The target is a bacterial N-acetyltransferase domain-containing protein.

Target sequence: MFVIEEVKSEDQKMAVVAEILKDLPEWFGIPESTQAYIEGAKDLRVWAAYQESDVVGFISLSYSSEECAEIDCLGVKKSFQGQGIGRELITTIEREAVKQVDYLQVKTVAEGSNKDYDRTNVFYRSLGFKKLEIFPQLWDLKNPCQILIKKIN

Starting nanobody binder, numbered sequentially along the chain: EVQLLESGGGLVQAGDSLRLSCAASGRTYLILRIGWFRQAPGKEREFVAAISWYGDSTYYADSVKGRFTISRDNAKNTVYLQMNSLKPEDTAIYYCAARRFRRFGTSFTEDQIDYWGQGTQVTVSS

Co-folded model of the target and the binder:
């Protein structure tokens, strides 16, 4: 059983993101980029999932344009994956984003490059996200960027 | 959107020192690495130095190691390039440059730079 709450404190946002990403080196294995996610969280809206008093996941929200929101970062601790936490985190920001936009996007590693990201792609697809386009050089060639998009309104 | 504004360029003599500043404003949380490129007349723009926005890692071109020092003032969102023992070969337009954070990729090459300043002239006379 878990509850989702918005994290308002800058220090708490950083702490939540740091704790979750530390558990997920398979997806977040570049230390400099992980530090940027942690520090950047101060300027974003963040929701955390708690089981009892323990943080088990988070999602951060940004707006890519006046017409499209973005899952900036989403993470669920490995031992808590497969329990619907990621789905509820996404649903939570959908309810918030629909107040302003009709579309939600996420950037992830395209299918066929990494088994851990292949699971991530299945997860987003199961939630109604559709393939928009692959940008092979947006990140780096070893991690081609797939944009997935969902109409939320 | 990130804006970069350089200052501190000028005319100096060989052996002198000069300090460049680059003030970052706007959505500065997007920055992963920030630093300097330079372009001498008739030459391609080349990397000089960079520093991690969220850490203390510094990077230098071989041609400036030991003479130039990059540093950052977190409170002012400003990076500095201290240039000592200047040579006529250091004459160039110096550009502040920043690479934005992305999930992958940390290189600080010209084709990966997302934000450029307008440049400041440094002239070193014999």
């Amino acid at each position: 059983m878990f509850v989702i709450e918005e994290v308002k404190s800058e220090d708490q946002k950083m702490a939540v993101v740091a704790e979750i990403l530390k558990d997920l080196p398979e997806w977040f294995g570049i230390p400099e980029s992980t530090q940027a996610y942690i520090e950047g969280a101060k300027d974003l809206r963040v929701w955390a999932a708690y089981q009892e008093s323990d943080v088990v996941g988070f999602i951060s929200l940004s707006y890519s344009s006046e017409e499209c929101a973005e899952i900036d970062c989403l993470g669920v601790k490995k031992s808590f994956q497969g329990q619907g936490i990621g789905r509820e985190l996404i649903t939570t920001i959908e309810r918030e984003a629909v107040k302003q936009v009709d579309y939600l996007q996420v950037k992830t590693v395209a299918e066929g490059s990494n088994k851990d990201y292949d699971r991530t792609n299945v997860f987003y697809r199961s939630l109604g996200f559709k393939k928009l386009e692959i940008f092979p050089q947006l990140w780096d060639l070893k991690n081609p960027c797939q944009i997935l998009i969902k109409k939320i309104n | 959107e990130v804006q970069l504004l350089e200052s501190g360029g000028g005319l100096v003599q060989a052996g002198d020192s000069l300090r460049l500043s680059c003030a970052a404003s706007g959505r500065t949380y997007l920055i992963l690495r920030i630093g300097w490129f330079r372009q001498a007349p008739g030459k391609e723009r080349e990397f000089v130095a960079a520093i991690s926005w969220y850490g203390d890692s510094t990077y230098y071109a071989d041609s400036v190691k030991g003479r130039f020092t990059i540093s950052r003032d977190n409170a002012k969102n400003t990076v500095y390039l201290q240039m000592n023992s200047l040579k006529p070969e250091d004459t160039a337009i110096y550009y502040c440059a920043a690479r934005r954070f992305r999930r992958f990729g940390t290189s600080f090459t010209e084709d990966q730079i997302d934000y450029w300043g307008q440049g400041t002239q440094v002239t070193v006379s014999s």

Every structure and binding outcome here is a computed prediction, not a measurement.

Q: The binder's Tyr29 (CDR1) rests on target Asp43, and its Tyr59 (CDR2) grazes target Glu32. Do serine in place of Tyr29 and leucine in place of Tyr59 improve predicted binding, or are they a liability?

A: They improve predicted binding, and this variant becomes the current lead. Ser29 hydrogen-bonds to Asp43, Leu59 makes no lasting contact, and binder Phe101 leaves target Ser33. A small hydroxyl may suit the acidic Asp43, though either mutation could be responsible.

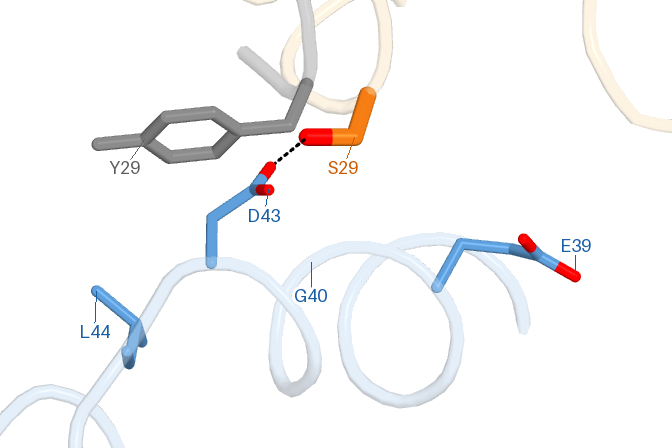
Serine (orange) in place of Tyr29 (gray), with target Glu39, Gly40, Asp43 and Leu44 (blue). Only one of the repeated predictions is pictured each time, with dashes for its possible hydrogen bonds; the text counts only contacts that most of the models share.

Q: Binder Ser29 hydrogen-bonds to target Asp43, while Gly105 (CDR3) brushes target Ile30, Trp139 and Asp140. Do valine in place of Ser29 and threonine in place of Gly105 tighten or loosen the modelled complex?

A: They loosen it greatly, leaving no reliable predicted pose. Valine lacks serine's hydroxyl, and threonine may crowd the loop.

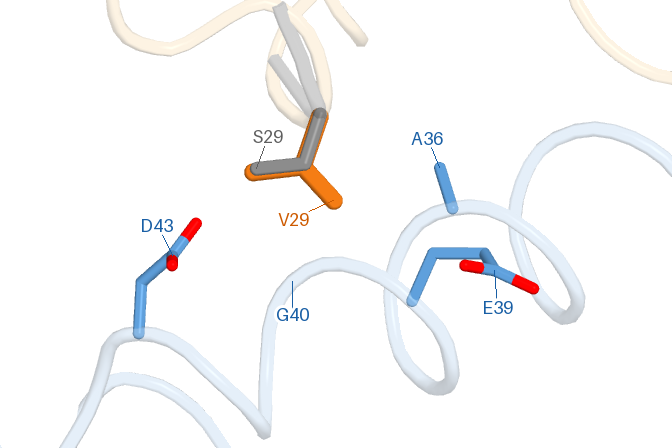
Valine in place of Ser29, overlaid near target Gly40 and Asp43.

Q: So if I introduce only tyrosine in place of Ser29, the binder's partner for target Asp43, does predicted binding go down?

A: Yes, it drops in the model. Tyr29 also hydrogen-bonds to Asp43 and lies against target Gly40, while binder Phe101 and Arg103 add packing. Contacts therefore don't explain the drop, but this isolated reversal favors serine.

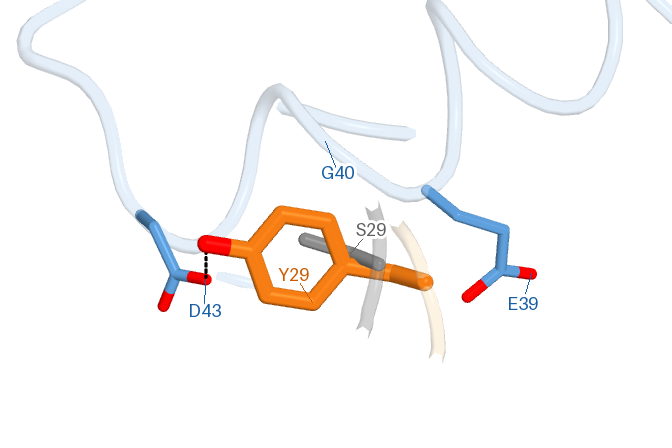
Tyrosine in place of Ser29, with target Glu39, Gly40 and Asp43.

Q: Binder Gly105 skims target Ile30, Trp139 and Asp140, and Gln112 (CDR3) skims target Gln137. Do phenylalanine in place of Gly105 and tryptophan in place of Gln112 weaken the predicted interaction?

A: Yes, severely, and the model finds no convincing arrangement. Position 105 may lack room for a side chain, although neither of its replacements is tested alone.

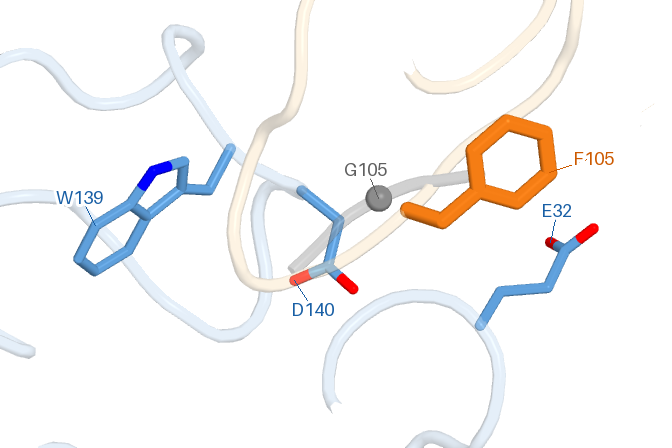
Phenylalanine in place of Gly105, with target Glu32, Trp139 and Asp140.

Q: Binder Phe104 (CDR3) nestles among target Ile30, Val109, Tyr117, Trp139 and Asn143. Does tyrosine in place of Phe104 improve predicted binding?

A: No, it makes predicted binding far worse, with no dependable pose. This largely hydrophobic pocket probably cannot accommodate the extra hydroxyl.

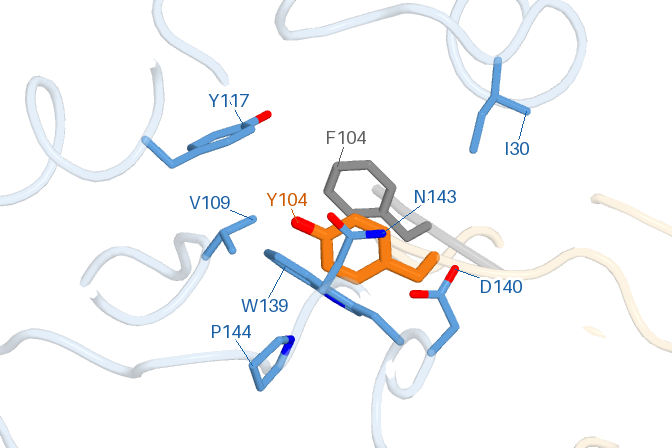
Tyrosine in place of Phe104, overlaid among target Ile30, Val109, Tyr117 and Trp139.

Q: In the binder's CDR1, Arg27 grazes target Gly40, Asp43 and Leu44, and Arg33 forms a salt bridge with target Glu32. Are asparagine in place of Arg27 and tyrosine in place of Arg33 a predicted improvement or a liability?

A: They are a predicted liability. Asn27 merely brushes Asp43, and Tyr33 Glu32. Binder Ser57 gains a hydrogen bond to Glu32, but Arg102 and Arg103 lose theirs to target Ser33 and Tyr37. Removing positive charges beside acidic residues probably contributes.

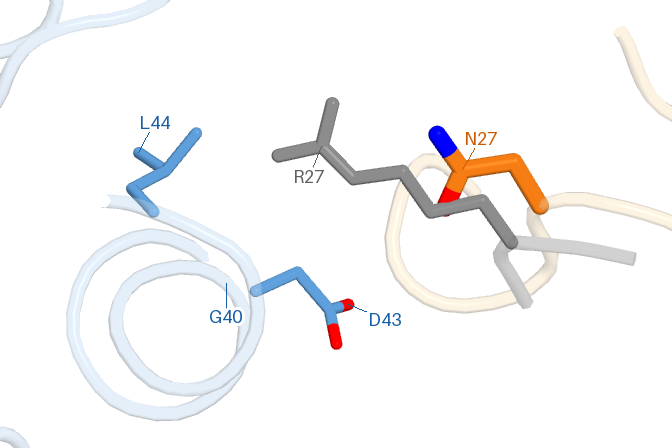
Asparagine in place of Arg27, with target Gly40, Asp43 and Leu44.

Q: Binder Phe101 (CDR3) lies against the target's helical Ala36 and Tyr37. In the model, does tyrosine in place of Phe101 tighten or loosen the complex?

A: It tightens the modelled complex, and the current lead now carries Tyr101. The ring keeps both contacts, adds target Gly40 and hydrogen-bonds to target Asp72, while binder Arg103 engages Tyr37 more closely. The hydroxyl likely helps because a carboxylate is within reach.

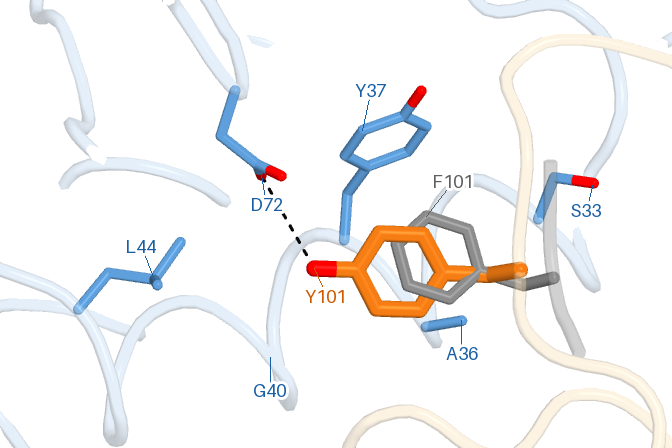
Tyrosine in place of Phe101, with target Ala36, Tyr37, Gly40 and Asp72.

Q: Binder Arg27 lightly touches target Asp43 and Leu44, and Arg100 (CDR3) target Asp72. If I introduce lysine in place of Arg27 and leucine in place of Arg100, does predicted binding go down?

A: Yes, it drops sharply in the model, and the binder docks differently. Lys27 hydrogen-bonds to the backbone of target Glu66 and Gln100, while Leu100 grazes target Tyr63. Losing the positive charge near Asp72 may matter.

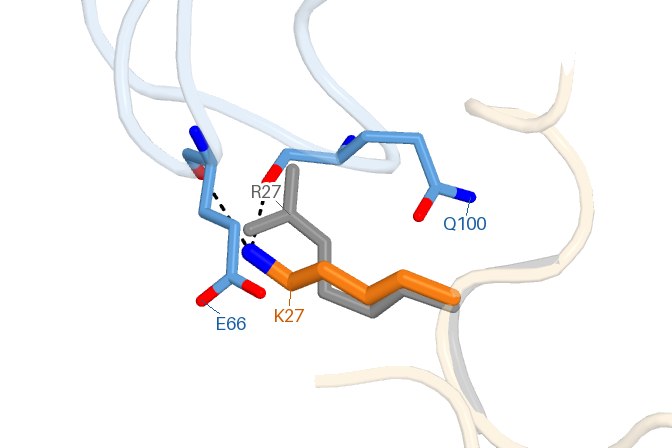
Lysine in place of Arg27, overlaid with target Glu66 and Gln100.

Q: In the binder's CDR2, Ser52 brushes target Glu32, and Tyr54 covers target Gln35, Ala36 and Glu39. Do arginine in place of Ser52 and threonine in place of Tyr54 weaken the predicted interaction?

A: Yes, drastically, and no trustworthy pose is predicted. Threonine probably covers too little of the helix, and arginine may be too bulky despite its complementary charge.

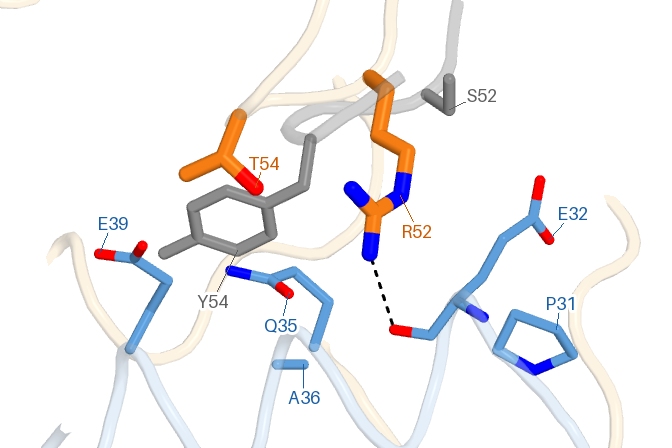
Arginine in place of Ser52 and threonine in place of Tyr54, with target Glu32, Gln35, Ala36 and Glu39.

Q: Starting from those same contacts, do threonine in place of binder Ser52 and phenylalanine in place of Tyr54 improve predicted binding?

A: No, they make predicted binding worse. Thr52 presses on target Glu32, and Phe54 keeps Ala36 and Glu39 but loses Gln35. Retaining a ring may explain why this costs less than the previous pair.

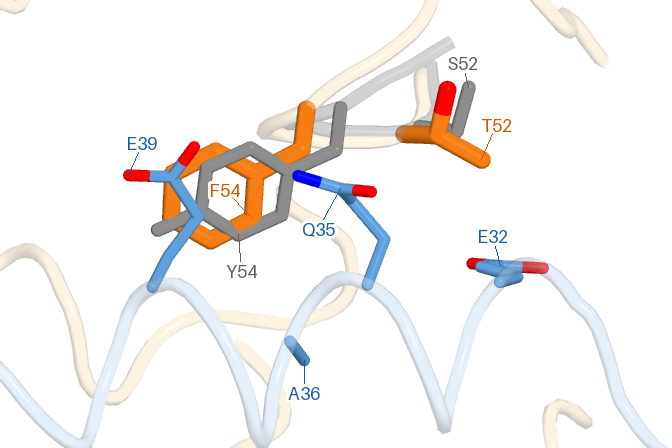
Threonine in place of Ser52 and phenylalanine in place of Tyr54, with target Glu32, Gln35, Ala36 and Glu39.

Q: Binder Ser29 hydrogen-bonds to target Asp43, while Tyr101 spans target Ala36, Tyr37 and Gly40 and bonds to Asp72. Do valine in place of Ser29 and aspartate in place of Tyr101 improve predicted binding, or are they a liability?

A: They are a major predicted liability. The binder shifts, Val29 meets target Tyr63 and Gln100, and Asp101 holds no stable contact. Aspartate forfeits the ring and may be repelled by Asp72.

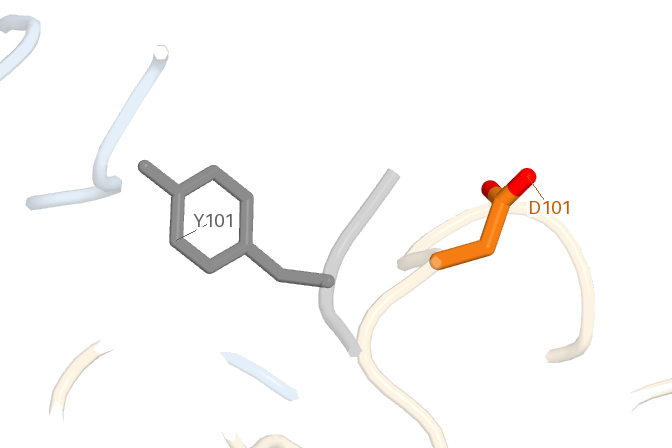
Aspartate in place of Tyr101, overlaid with no target residue drawn.

Q: Binder Leu32 (CDR1) leans on target Glu32. Binder Arg103 (CDR3) contacts target Phe28, Tyr37 and Trp139, hydrogen-bonding to Tyr37 and Tyr117. Do glycine in place of Leu32 and proline in place of Arg103 tighten or loosen the modelled complex?

A: They tighten the modelled complex, and both join the current lead. Gly32 only skims Glu32, while Pro103 sits against Tyr37 and Trp139 and makes a backbone hydrogen bond to target Ser33. Binder Arg27, Ser29 and Leu30 gain contacts around target Gly40 and Asp43. Proline may stiffen CDR3 and glycine may let CDR1 settle, but their effects cannot be separated.

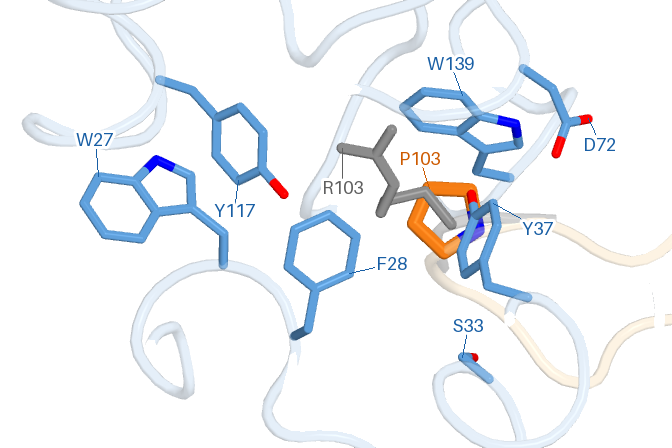
Proline in place of Arg103, with target Phe28, Ser33, Tyr37, Tyr117 and Trp139.

Q: Binder Leu30 (CDR1) fits against target Gly40, Asp43 and Leu44. If I introduce isoleucine in place of Leu30, does predicted binding go down?

A: Yes, it falls steeply in the model. Ile30 only grazes Gly40, although binder Ser29 picks up target Lys42. Branching closer to the backbone probably spoils the fit.

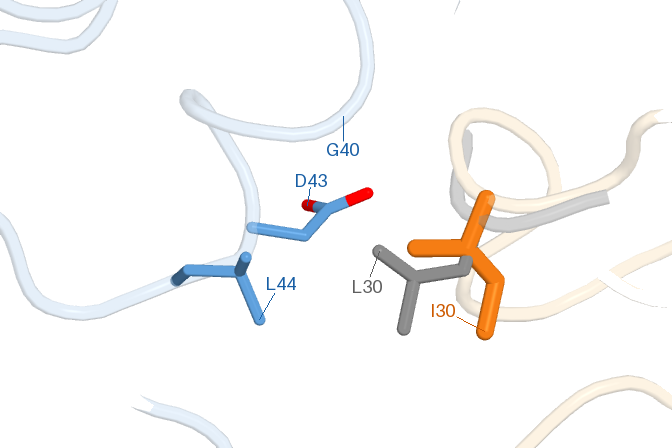
Isoleucine in place of Leu30, with target Gly40, Asp43 and Leu44.

Q: Binder Phe104 fills the pocket by target Val109 and Trp139, and Ser107 (CDR3) brushes Trp139. Do tyrosine in place of Phe104 and aspartate in place of Ser107 weaken the predicted interaction?

A: Yes, greatly, and the predicted pose changes. Tyr104 lands on target Ala36, and Asp107 finds no lasting partner. Given its earlier result alone, the tyrosine is a likely cause.

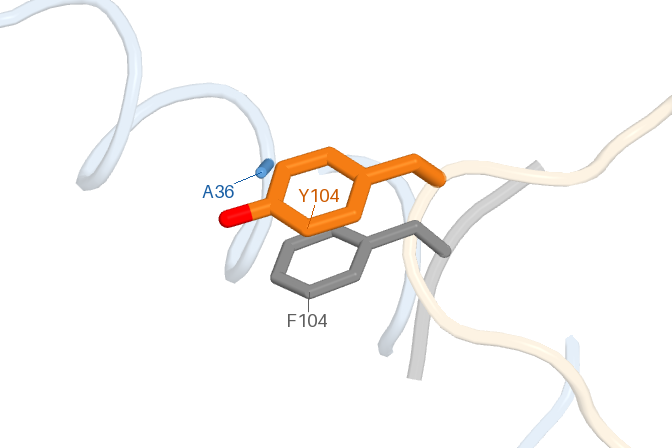
Tyrosine in place of Phe104, overlaid with target Ala36.

Q: Binder Arg100 now forms a salt bridge with target Asp72, which Tyr101 also hydrogen-bonds while covering the helix. Do lysine in place of Arg100 and glutamate in place of Tyr101 improve predicted binding?

A: No, they make predicted binding much worse, and the binder slips. Lys100 only skims target Ser62 and Asp72. Glu101 hydrogen-bonds to target Ser33 and contacts Ala36 and Tyr37, while binder Arg102 and Pro103 lose their bonds to Ser33. An acid again seems ill-suited near Asp72, though lysine may contribute.

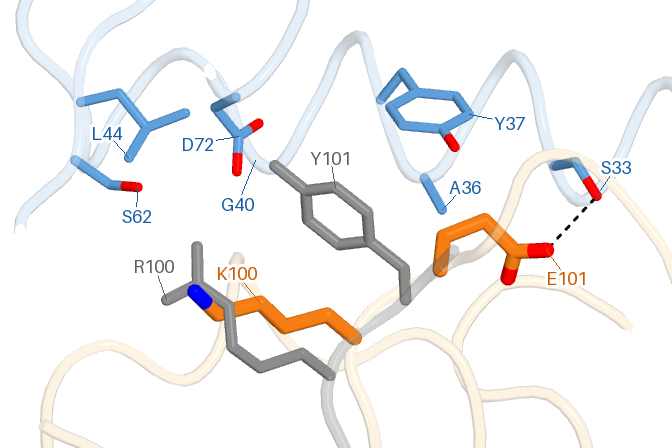
Lysine in place of Arg100 and glutamate in place of Tyr101, with target Ser33, Tyr37, Ser62 and Asp72.

Q: Binder Ser29 hydrogen-bonds to target Asp43. Binder Arg102 (CDR3) rests on target Trp139 and hydrogen-bonds to Ser33 and the Leu138 backbone. Are tyrosine in place of Ser29 and tyrosine in place of Arg102 a predicted improvement or a liability?

A: They are a large predicted liability, and the pose moves. Tyr29 lies on Asp43 and Leu44 without hydrogen bonds, while Tyr102 keeps Ser33 and Trp139 but loses Leu138. Binder Arg27 and Leu30 leave Asp43, suggesting that the larger residue displaces CDR1.

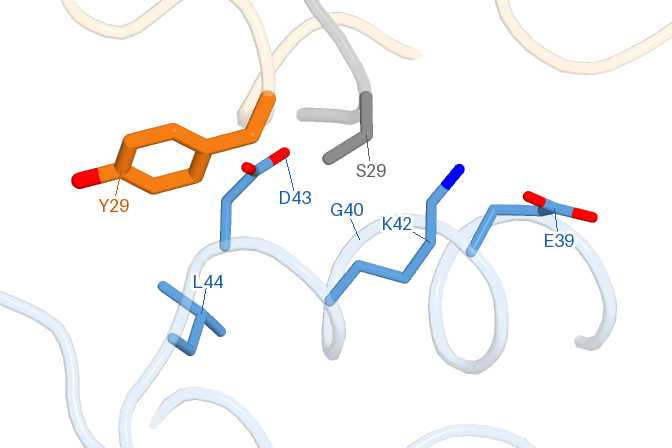
Tyrosine in place of Ser29, with target Gly40, Asp43 and Leu44.

The best design carries Ser29, Gly32, Leu59, Tyr101 and Pro103. It has a confidently modelled interface and far better predicted binding than the starting nanobody.

Final sequence: EVQLLESGGGLVQAGDSLRLSCAASGRTSLIGRIGWFRQAPGKEREFVAAISWYGDSTLYADSVKGRFTISRDNAKNTVYLQMNSLKPEDTAIYYCAARRYRPFGTSFTEDQIDYWGQGTQVTVSS

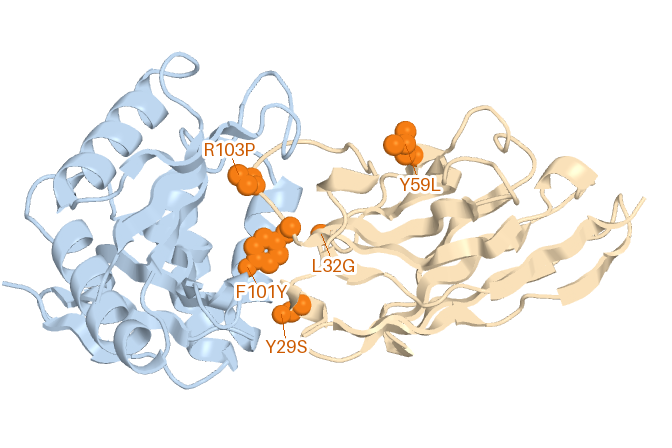
The whole final complex, with the target pale blue, the binder pale orange and mutated side chains as orange spheres.

For this target, the predictions favor a CDR3 with phenylalanine at 104 in the hydrophobic pocket and tyrosine at 101 reaching across the helix to target Asp72. In CDR1, they favor a small serine at 29 for target Asp43 and leucine at 30 against target Gly40 and Leu44. Support is less direct, coming from paired mutations, for the binder's Arg100 at target Asp72, Arg102 and Pro103 by target Ser33 and Trp139, Tyr54 on the helix, and glycines at 32 and 105. The predictions argue against a hydroxyl at binder position 104, isoleucine at 30 and tyrosine at 29, and more tentatively against acids at 101 or stripping positive charge from beside the target's acidic residues.